# Side-chain changes in a minibinder against a bacterial GNAT acetyltransferase

Target, a bacterial acetyltransferase of the GNAT family: MNLSPDIRLKRTNNTDPDFNSLVSLLDKFLQELNGEAQADYTPHNKLDYLDTAVVIYLNDKPVGCGCFKQYNDDSVEIKRMFVSPTARGNGIASGILKELELWAAEKGFKYTVLETLKTNTEAVNLYNKQNYKVIDNYGPYITLTNSVCLRKELQGIV

Starting minibinder, 66 residues: DSSAGFRNALDGLLEKYVRNWVRRGKPAEEFREVLRRFFSPETAEAIMAEAREQLTPEERAIFERQ

This is the structural model for those sequences.
Amino acid sequence: MNLSPDIRLKRTNNTDPDFNSLVSLLDKFLQELNGEAQADYTPHNKLDYLDTAVVIYLNDKPVGCGCFKQYNDDSVEIKRMFVSPTARGNGIASGILKELELWAAEKGFKYTVLETLKTNTEAVNLYNKQNYKVIDNYGPYITLTNSVCLRKELQGIV
Amino acid sequence: DSSAGFRNALDGLLEKYVRNWVRRGKPAEEFREVLRRFFSPETAEAIMAEAREQLTPEERAIFERQ
Repeated sequence: MNLSPDIRLKRTNNTDPDFNSLVSLLDKFLQELNGEAQADYTPHNKLDYLDTAVVIYLNDKPVGCGCFKQYNDDSVEIKRMFVSPTARGNGIASGILKELELWAAEKGFKYTVLETLKTNTEAVNLYNKQNYKVIDNYGPYITLTNSVCLRKELQGIV
Repeated sequence: DSSAGFRNALDGLLEKYVRNWVRRGKPAEEFREVLRRFFSPETAEAIMAEAREQLTPEERAIFERQ
């Protein structure tokens, strides 16, 4: 938590306008790199309905988000983690992550899993500081040599 | 750390995106400008270096043309 800026977390779903506005920034980024709509190759940010999304606000502006989806009986996968470049350095990413973990634990899940690029040292450092451990690549990531997968065992409500 | 979501959005896709950029004849500097909108200068340059490594020498010569 930052004492100077006003930081607020909201639990929501993927129909929330603020969540979708932030996801749209990712879509615009990807579209600018690719140049056109990708009817065949846009498995980008479209998700079926999810009721487990978080938006974080800095001084009343939505500046970051994330969500989770059930992966198996014991685990959820954290997805769509991103923070606006304008909110850099305010603990925003760790705040989103902690809220998603708390929420998953409240729902009875024992683990959170996620994937990131090996070269994304900021994300890897974030997850290491948050007690994530490297695991073997899972699911669609098994053949992706540039990916690292991580898992955290969630503590029950203590 | 603030750009973690945008960096993850490139997960496994950078090779496709930079090759599409080359195929469309677009300059490397314009690719950099897009990255600089969403990343710090340091991170944008790291991504540029990674993008170049995905290309064949011929593709890289096209990419680096003005």

The target site combined a largely hydrophobic helical face (Leu25, Leu26, Phe29, Leu30, Leu33), a loop spanning Met81 to Gly91, and a stretch from Leu114 to Tyr127. Its charged residues included Glu32, Lys79, Arg88 and Glu122. The starting binder had no reliable placement on the target.

All structures, and all gains, losses and neutral effects, were computed rather than measured. Each step was compared with its parent, the best design up to that point. Residues below belong to the binder unless assigned to the target.

## 1. Position 2

Alanine in place of Ser2 left predicted binding about the same. The new methyl group, in the N-terminal loop, lay against target Met81, but this brought no clear advantage, and the starting design remained the parent.

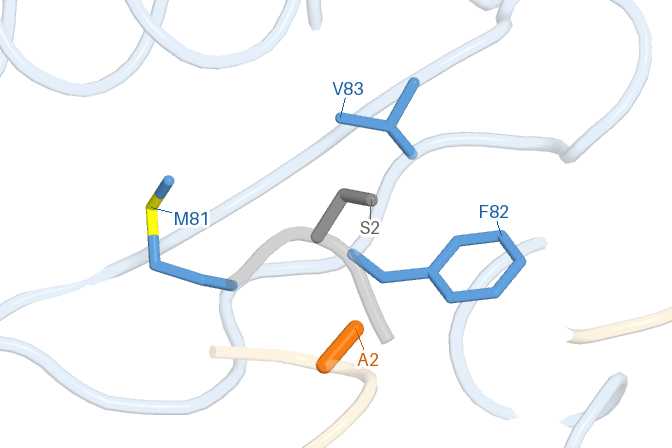
Alanine in place of Ser2 near target Met81, Phe82 and Val83, with the old binder overlaid on the new pose (old side chain gray, new orange, target residues blue). The close-ups each come from a single predicted structure, whose polar contacts are dashed; some don't hold up in repeat predictions, and the text doesn't count them.

## 2. Position 10

Threonine in place of Leu10 was predicted to have little effect on binding. Neither the leucine nor the smaller, more polar threonine at this loop position gave a dependable pose to interpret. Leucine stayed.

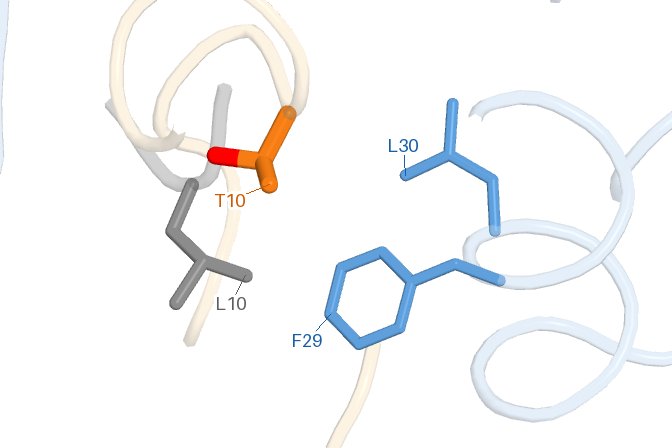
Threonine in place of Leu10, overlaid near target Phe29 and Leu30.

## 3. Position 7

Leucine in place of Arg7 was predicted to improve binding and was carried forward. The binder now had a defined pose, with this loop residue nestled against target Met81 and Ala123 and its backbone hydrogen-bonded to target Met81 and Thr116. These nonpolar surroundings probably suited leucine better than a charged arginine, which is costly to bury.

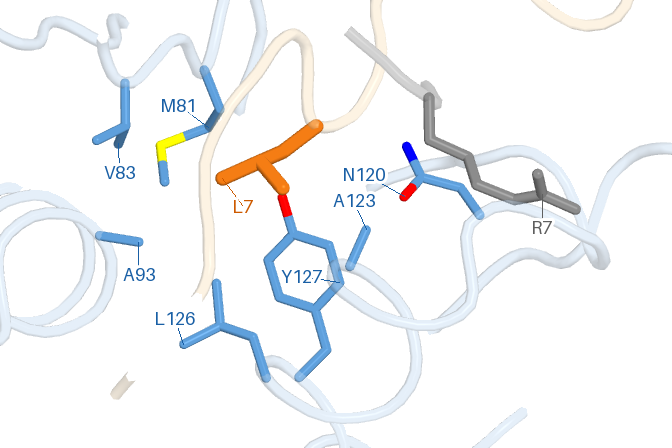
Leucine in place of Arg7, overlaid among target Met81, Val83, Ala123 and Leu126.

## 4. Position 39

With valine in place of Phe39, predicted binding was impaired. The loop phenylalanine had rested on target Phe29, whereas valine only grazed target Arg88 and Glu122, and Ser2 and Ser3 lost hydrogen bonds. Valine was probably too short to replace the contact between rings, and it was discarded.

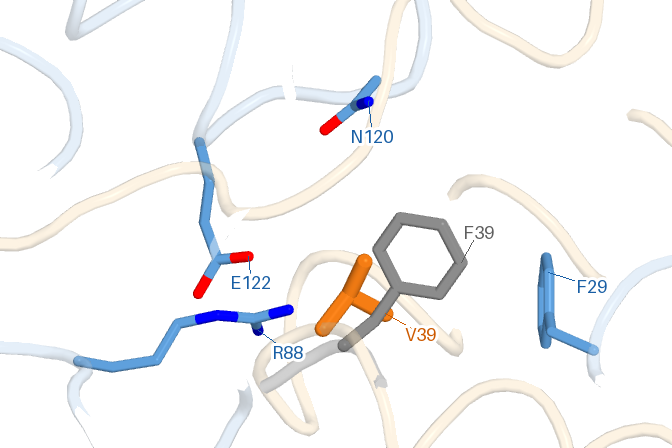
Valine in place of Phe39, with target Phe29, Arg88, Asn120 and Glu122.

## 5. Position 5

Alanine in place of Gly5 was predicted to impair binding. The backbone hydrogen bond to target Val83 survived, but Ser2 and Ser3 lost their bonds to target Arg88 and Glu122, and Phe6 left target Leu25. Even a methyl group appeared to disturb the surrounding loop, so glycine stayed.

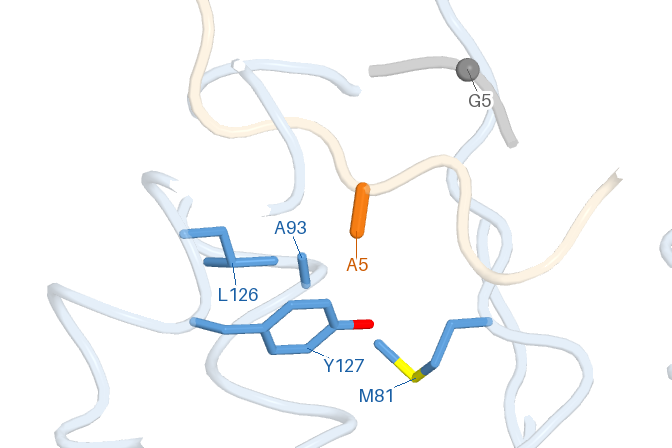
Alanine in place of Gly5, overlaid near target Met81, Ala93, Leu126 and Tyr127.

## 6. Positions 7, 30 and 34

Tyrosine in place of Leu7, alanine in place of Glu30 and leucine in place of Val34 together left predicted binding essentially unchanged. Tyr7 kept the leucine's contacts and also reached target Val83, Ala93 and Leu126, suggesting room for a ring, although residues 2 to 4 lost contacts. In helix 2, position 30 made no lasting contact in either form, and Leu34 met target Phe29, Glu32 and Leu33 as valine had. None of the changes was kept.

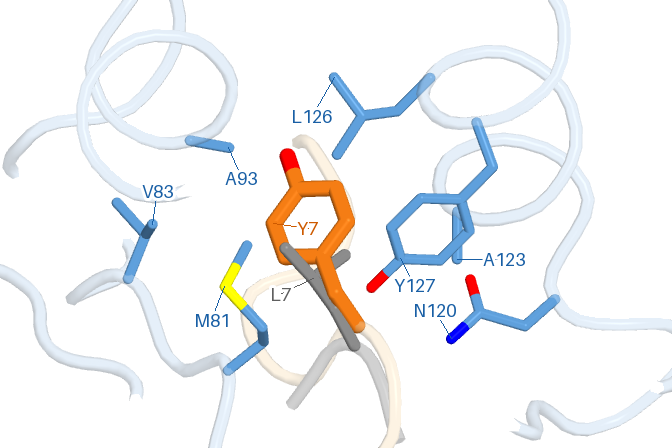
Tyrosine in place of Leu7, among target Met81, Val83, Ala93, Ala123 and Leu126.

## 7. Position 10

Phenylalanine in place of Leu10 improved predicted binding, giving a new parent. Both side chains lay against target Phe29 and Leu117, but the larger ring may have filled that space more fully. Nearby, Asp11 gained a salt bridge to target Lys79, and Asn8 exchanged hydrogen bonds to the target backbone for one to target Tyr127.

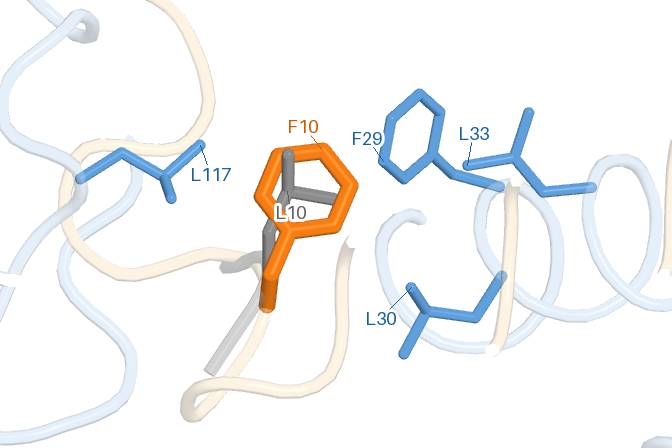
Phenylalanine in place of Leu10, with target Phe29, Leu30, Leu33 and Leu117.

## 8. Positions 9, 24 and 40

This step put proline in place of Ala9, phenylalanine in place of Arg24 and arginine in place of Ser40. The combination was predicted to improve binding, and all three were retained.

Pro9, like alanine, only brushed the target, though it may have stiffened the loop. In helix 1, Phe24 gave up the arginine's hydrogen bonds to the backbone of target Glu32 and Leu33 and lay across target Gly35, Glu36 and Ala37. In its loop, Arg40 turned a hydrogen bond with target Glu122 into a salt bridge, while approaching the like charge of target Arg88. The individual contributions could not be separated.

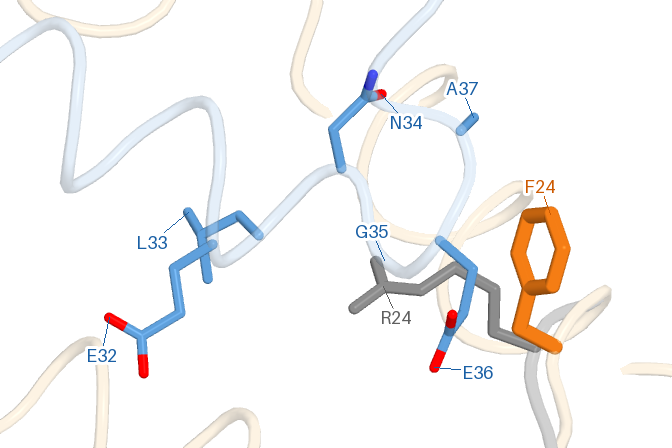
Phenylalanine in place of Arg24, beside target residues Glu32 to Ala37.

## 9. Position 46

Threonine in place of Ala46 made no appreciable difference to predicted binding. This helix 3 residue traded packing against target Thr119 for a hydrogen bond to its backbone, perhaps only repaying the cost of taking a hydroxyl out of water. Alanine was kept.

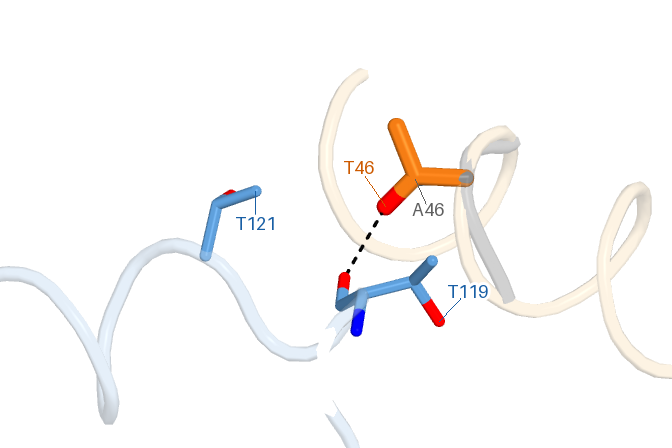
Threonine in place of Ala46, with target Thr119 and Thr121.

## 10. Position 5

Leucine in place of Gly5 was predicted to impair binding severely and was dropped. It preserved the backbone bond to target Val83 and added packing against target Val83, Arg88 and Glu122, but Asp1 lost its hold on target Gly91 and Ser94. As with alanine, a side chain here seemed to displace the N-terminal loop.

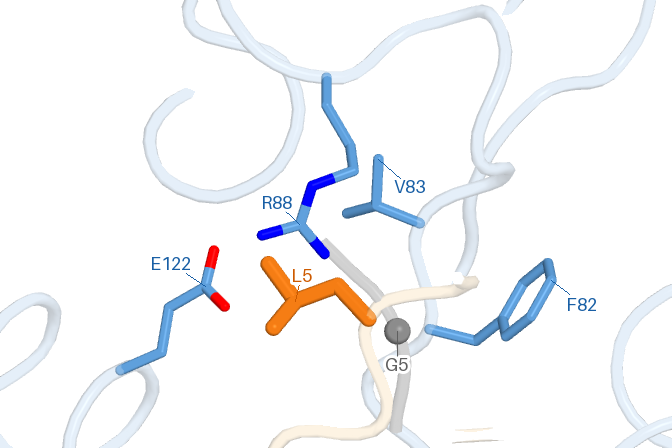
Leucine in place of Gly5, with target Phe82, Val83, Arg88 and Glu122.

## 11. Position 4

Methionine in place of Ala4 impaired predicted binding. Alanine had fitted against target Val83 and Arg88, with a backbone hydrogen bond to target Glu122, whereas methionine merely skimmed target Phe82 and Val83. The longer side chain probably could not occupy the same space, and the parent was unchanged.

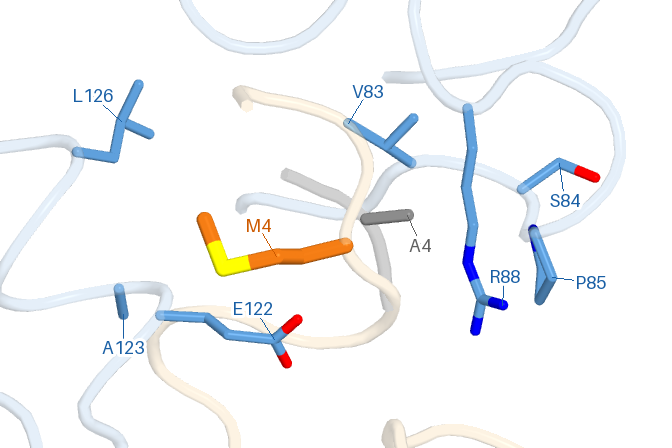
Methionine in place of Ala4, near target Val83, Pro85, Arg88 and Glu122.

## 12. Positions 2, 3 and 35

Threonine in place of Ser2, alanine in place of Ser3 and lysine in place of Leu35 were together predicted to impair binding greatly, and no reliable pose remained. In the parent, the Ser2 backbone had bonded to target Arg88, Ser3 had made only glancing contacts, and Leu35 in helix 2 had leaned on target Phe29. A charge beside that ring was a plausible cause, but was not tested alone. All three were rejected.

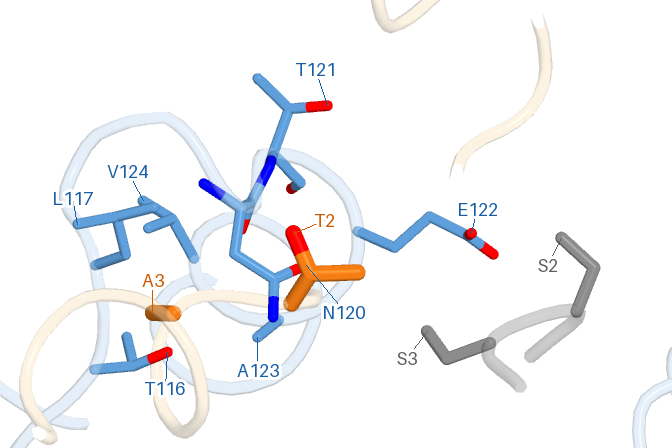
Alanine in place of Ser3 and threonine in place of Ser2, laid onto the parent's pose near target Asn120, Thr121, Glu122 and Ala123.

## 13. Position 24

Isoleucine in place of Phe24 was predicted to impair binding. The ring had covered target Gly35, Glu36 and Ala37, but isoleucine reached only the glycine. A broad, flat side chain seemed the better match for this target loop, and phenylalanine stayed.

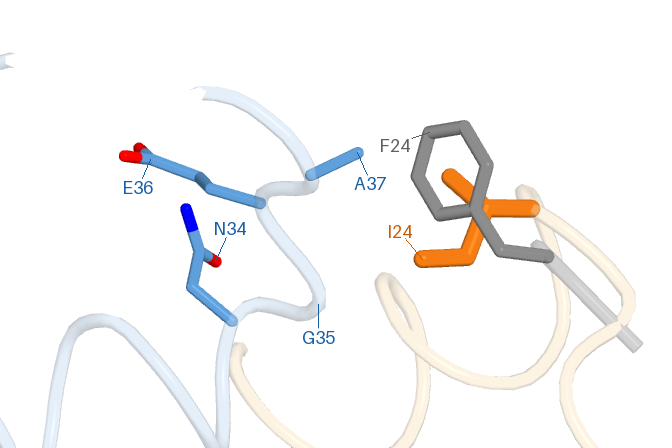
Isoleucine in place of Phe24, beside target Asn34, Gly35, Glu36 and Ala37.

## 14. Position 37

With lysine in place of Arg37, predicted binding held about level. Either residue formed a salt bridge from helix 2 to target Glu32, suggesting that the shape of the positive group mattered little. The parent kept arginine.

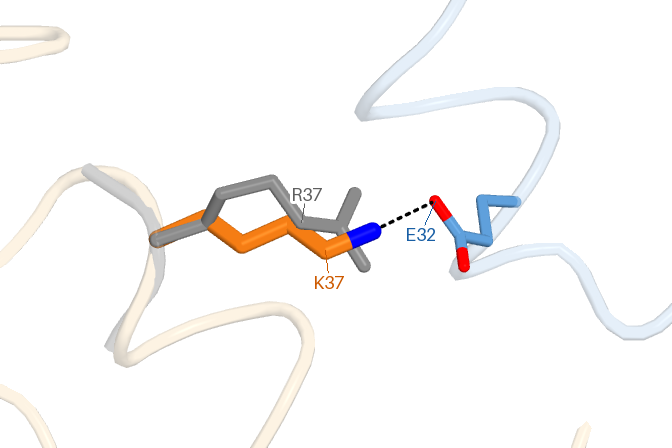
Lysine in place of Arg37, with target Glu32.

## 15. Positions 10, 31 and 40

Glutamate in place of both Phe10 and Phe31, with histidine in place of Arg40, sharply impaired predicted binding. The binder could no longer be placed with confidence, and the variant was dropped. Phe10 had covered target Phe29, Leu30, Leu33 and Leu117, Phe31 had touched target Leu33, and Arg40 had paired with target Glu122. Carboxylates on a hydrophobic surface and a mostly neutral histidine at the salt bridge could each have contributed.

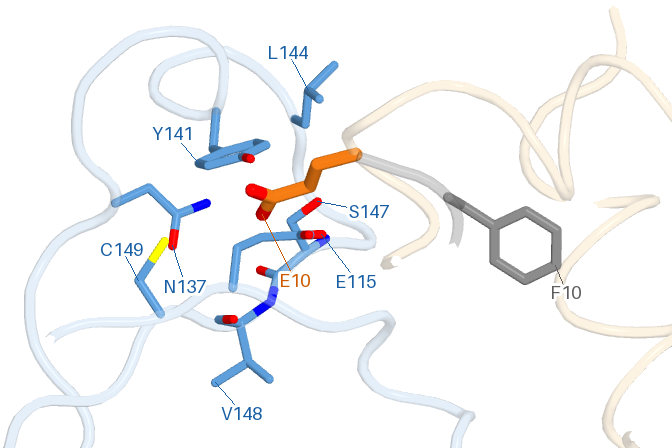
Glutamate in place of Phe10, laid onto the parent's pose, with target Glu115, Tyr141, Leu144 and Ser147.

## 16. Position 39

Tyrosine in place of Phe39 was predicted to improve binding and was adopted. The ring stayed on target Phe29, while Leu7, Pro9 and Trp21 gained packing against target Glu122, Phe29 and Glu32, respectively. The added hydroxyl had no evident target partner, so the local contacts did not explain the gain.

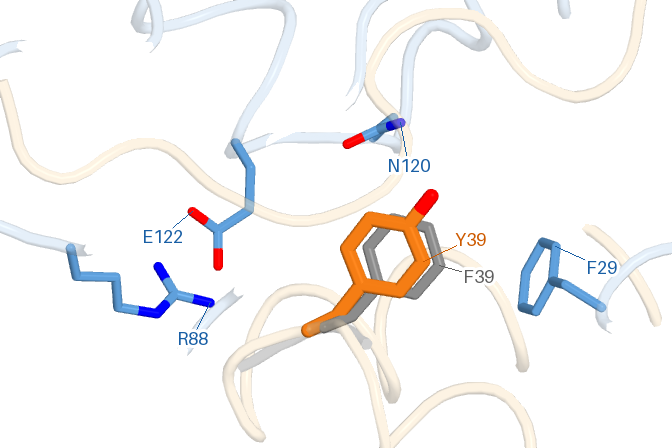
Tyrosine in place of Phe39, with target Phe29, Arg88, Asn120 and Glu122.

## 17. Position 2

Tyrosine in place of Ser2 was about neutral for predicted binding. The hydrogen bond to target Arg88 came from the backbone and persisted, which may explain the tolerance. The ring added contact with target Gly89, while Leu7 lost a bond to target Asn120. Serine was retained.

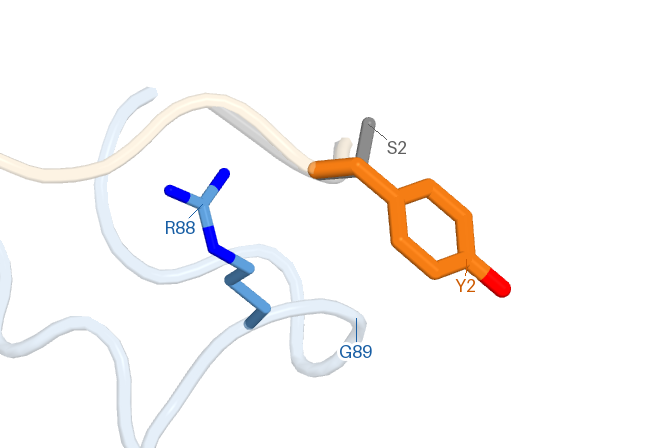
Tyrosine in place of Ser2, with target Arg88 and Gly89.

## 18. Position 35

Tyrosine in place of Leu35 was predicted to impair binding strongly and was not kept. It reached target Leu33 as well as Phe29, but Phe10 and Pro9 lost their respective contacts with those residues. The bulkier side chain on helix 2 may have crowded the N-terminal loop off its share of this surface.

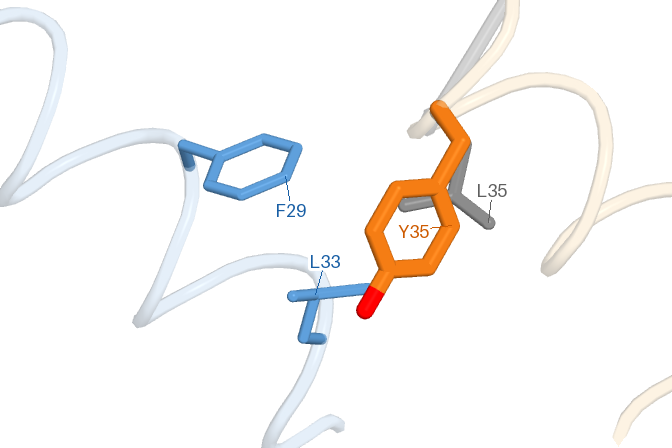
Tyrosine in place of Leu35, with target Phe29 and Leu33.

## The resulting design

The best design came from step 16 and was predicted to bind far better than the start. It carried the changes to Leu7, Pro9, Phe10, Phe24, Tyr39 and Arg40.

Final sequence: DSSAGFLNPFDGLLEKYVRNWVRFGKPAEEFREVLRRFYRPETAEAIMAEAREQLTPEERAIFERQ

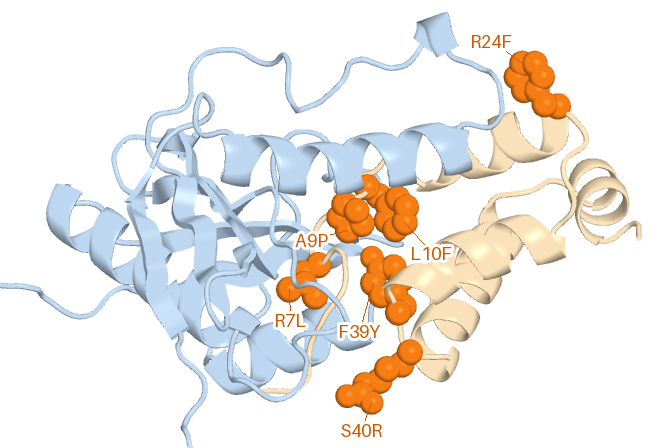
The whole final complex, with the target pale blue, the binder pale orange and side chains that differ from the start as orange spheres.

## What the predictions favored

The predictions favored an N-terminal loop whose backbone hydrogen-bonded to target Met81, Val83 and Arg88. That arrangement did best with a small alanine at binder position 4, glycine at 5 and a largely nonpolar residue at 7, either leucine or, alongside other changes, tyrosine.

The surface around target Phe29 favored aromatic rings at binder positions 10 and 39, with leucine at 35. Phenylalanine at 24 suited the target loop around Glu36, and positive residues at 37 and 40 paired with target Glu32 and Glu122. Positions 2 and 46 tolerated the single changes tried.

The changes to avoid were added bulk at 4, 5 or 35, loss of the ring at 24 or 39 and, probably, charge at 7, 10, 31 or 35, although the last three received charges only in combined changes. Extra contacts at one residue did not improve predicted binding when they came with losses along the N-terminal loop at steps 6, 10, 17 and 18.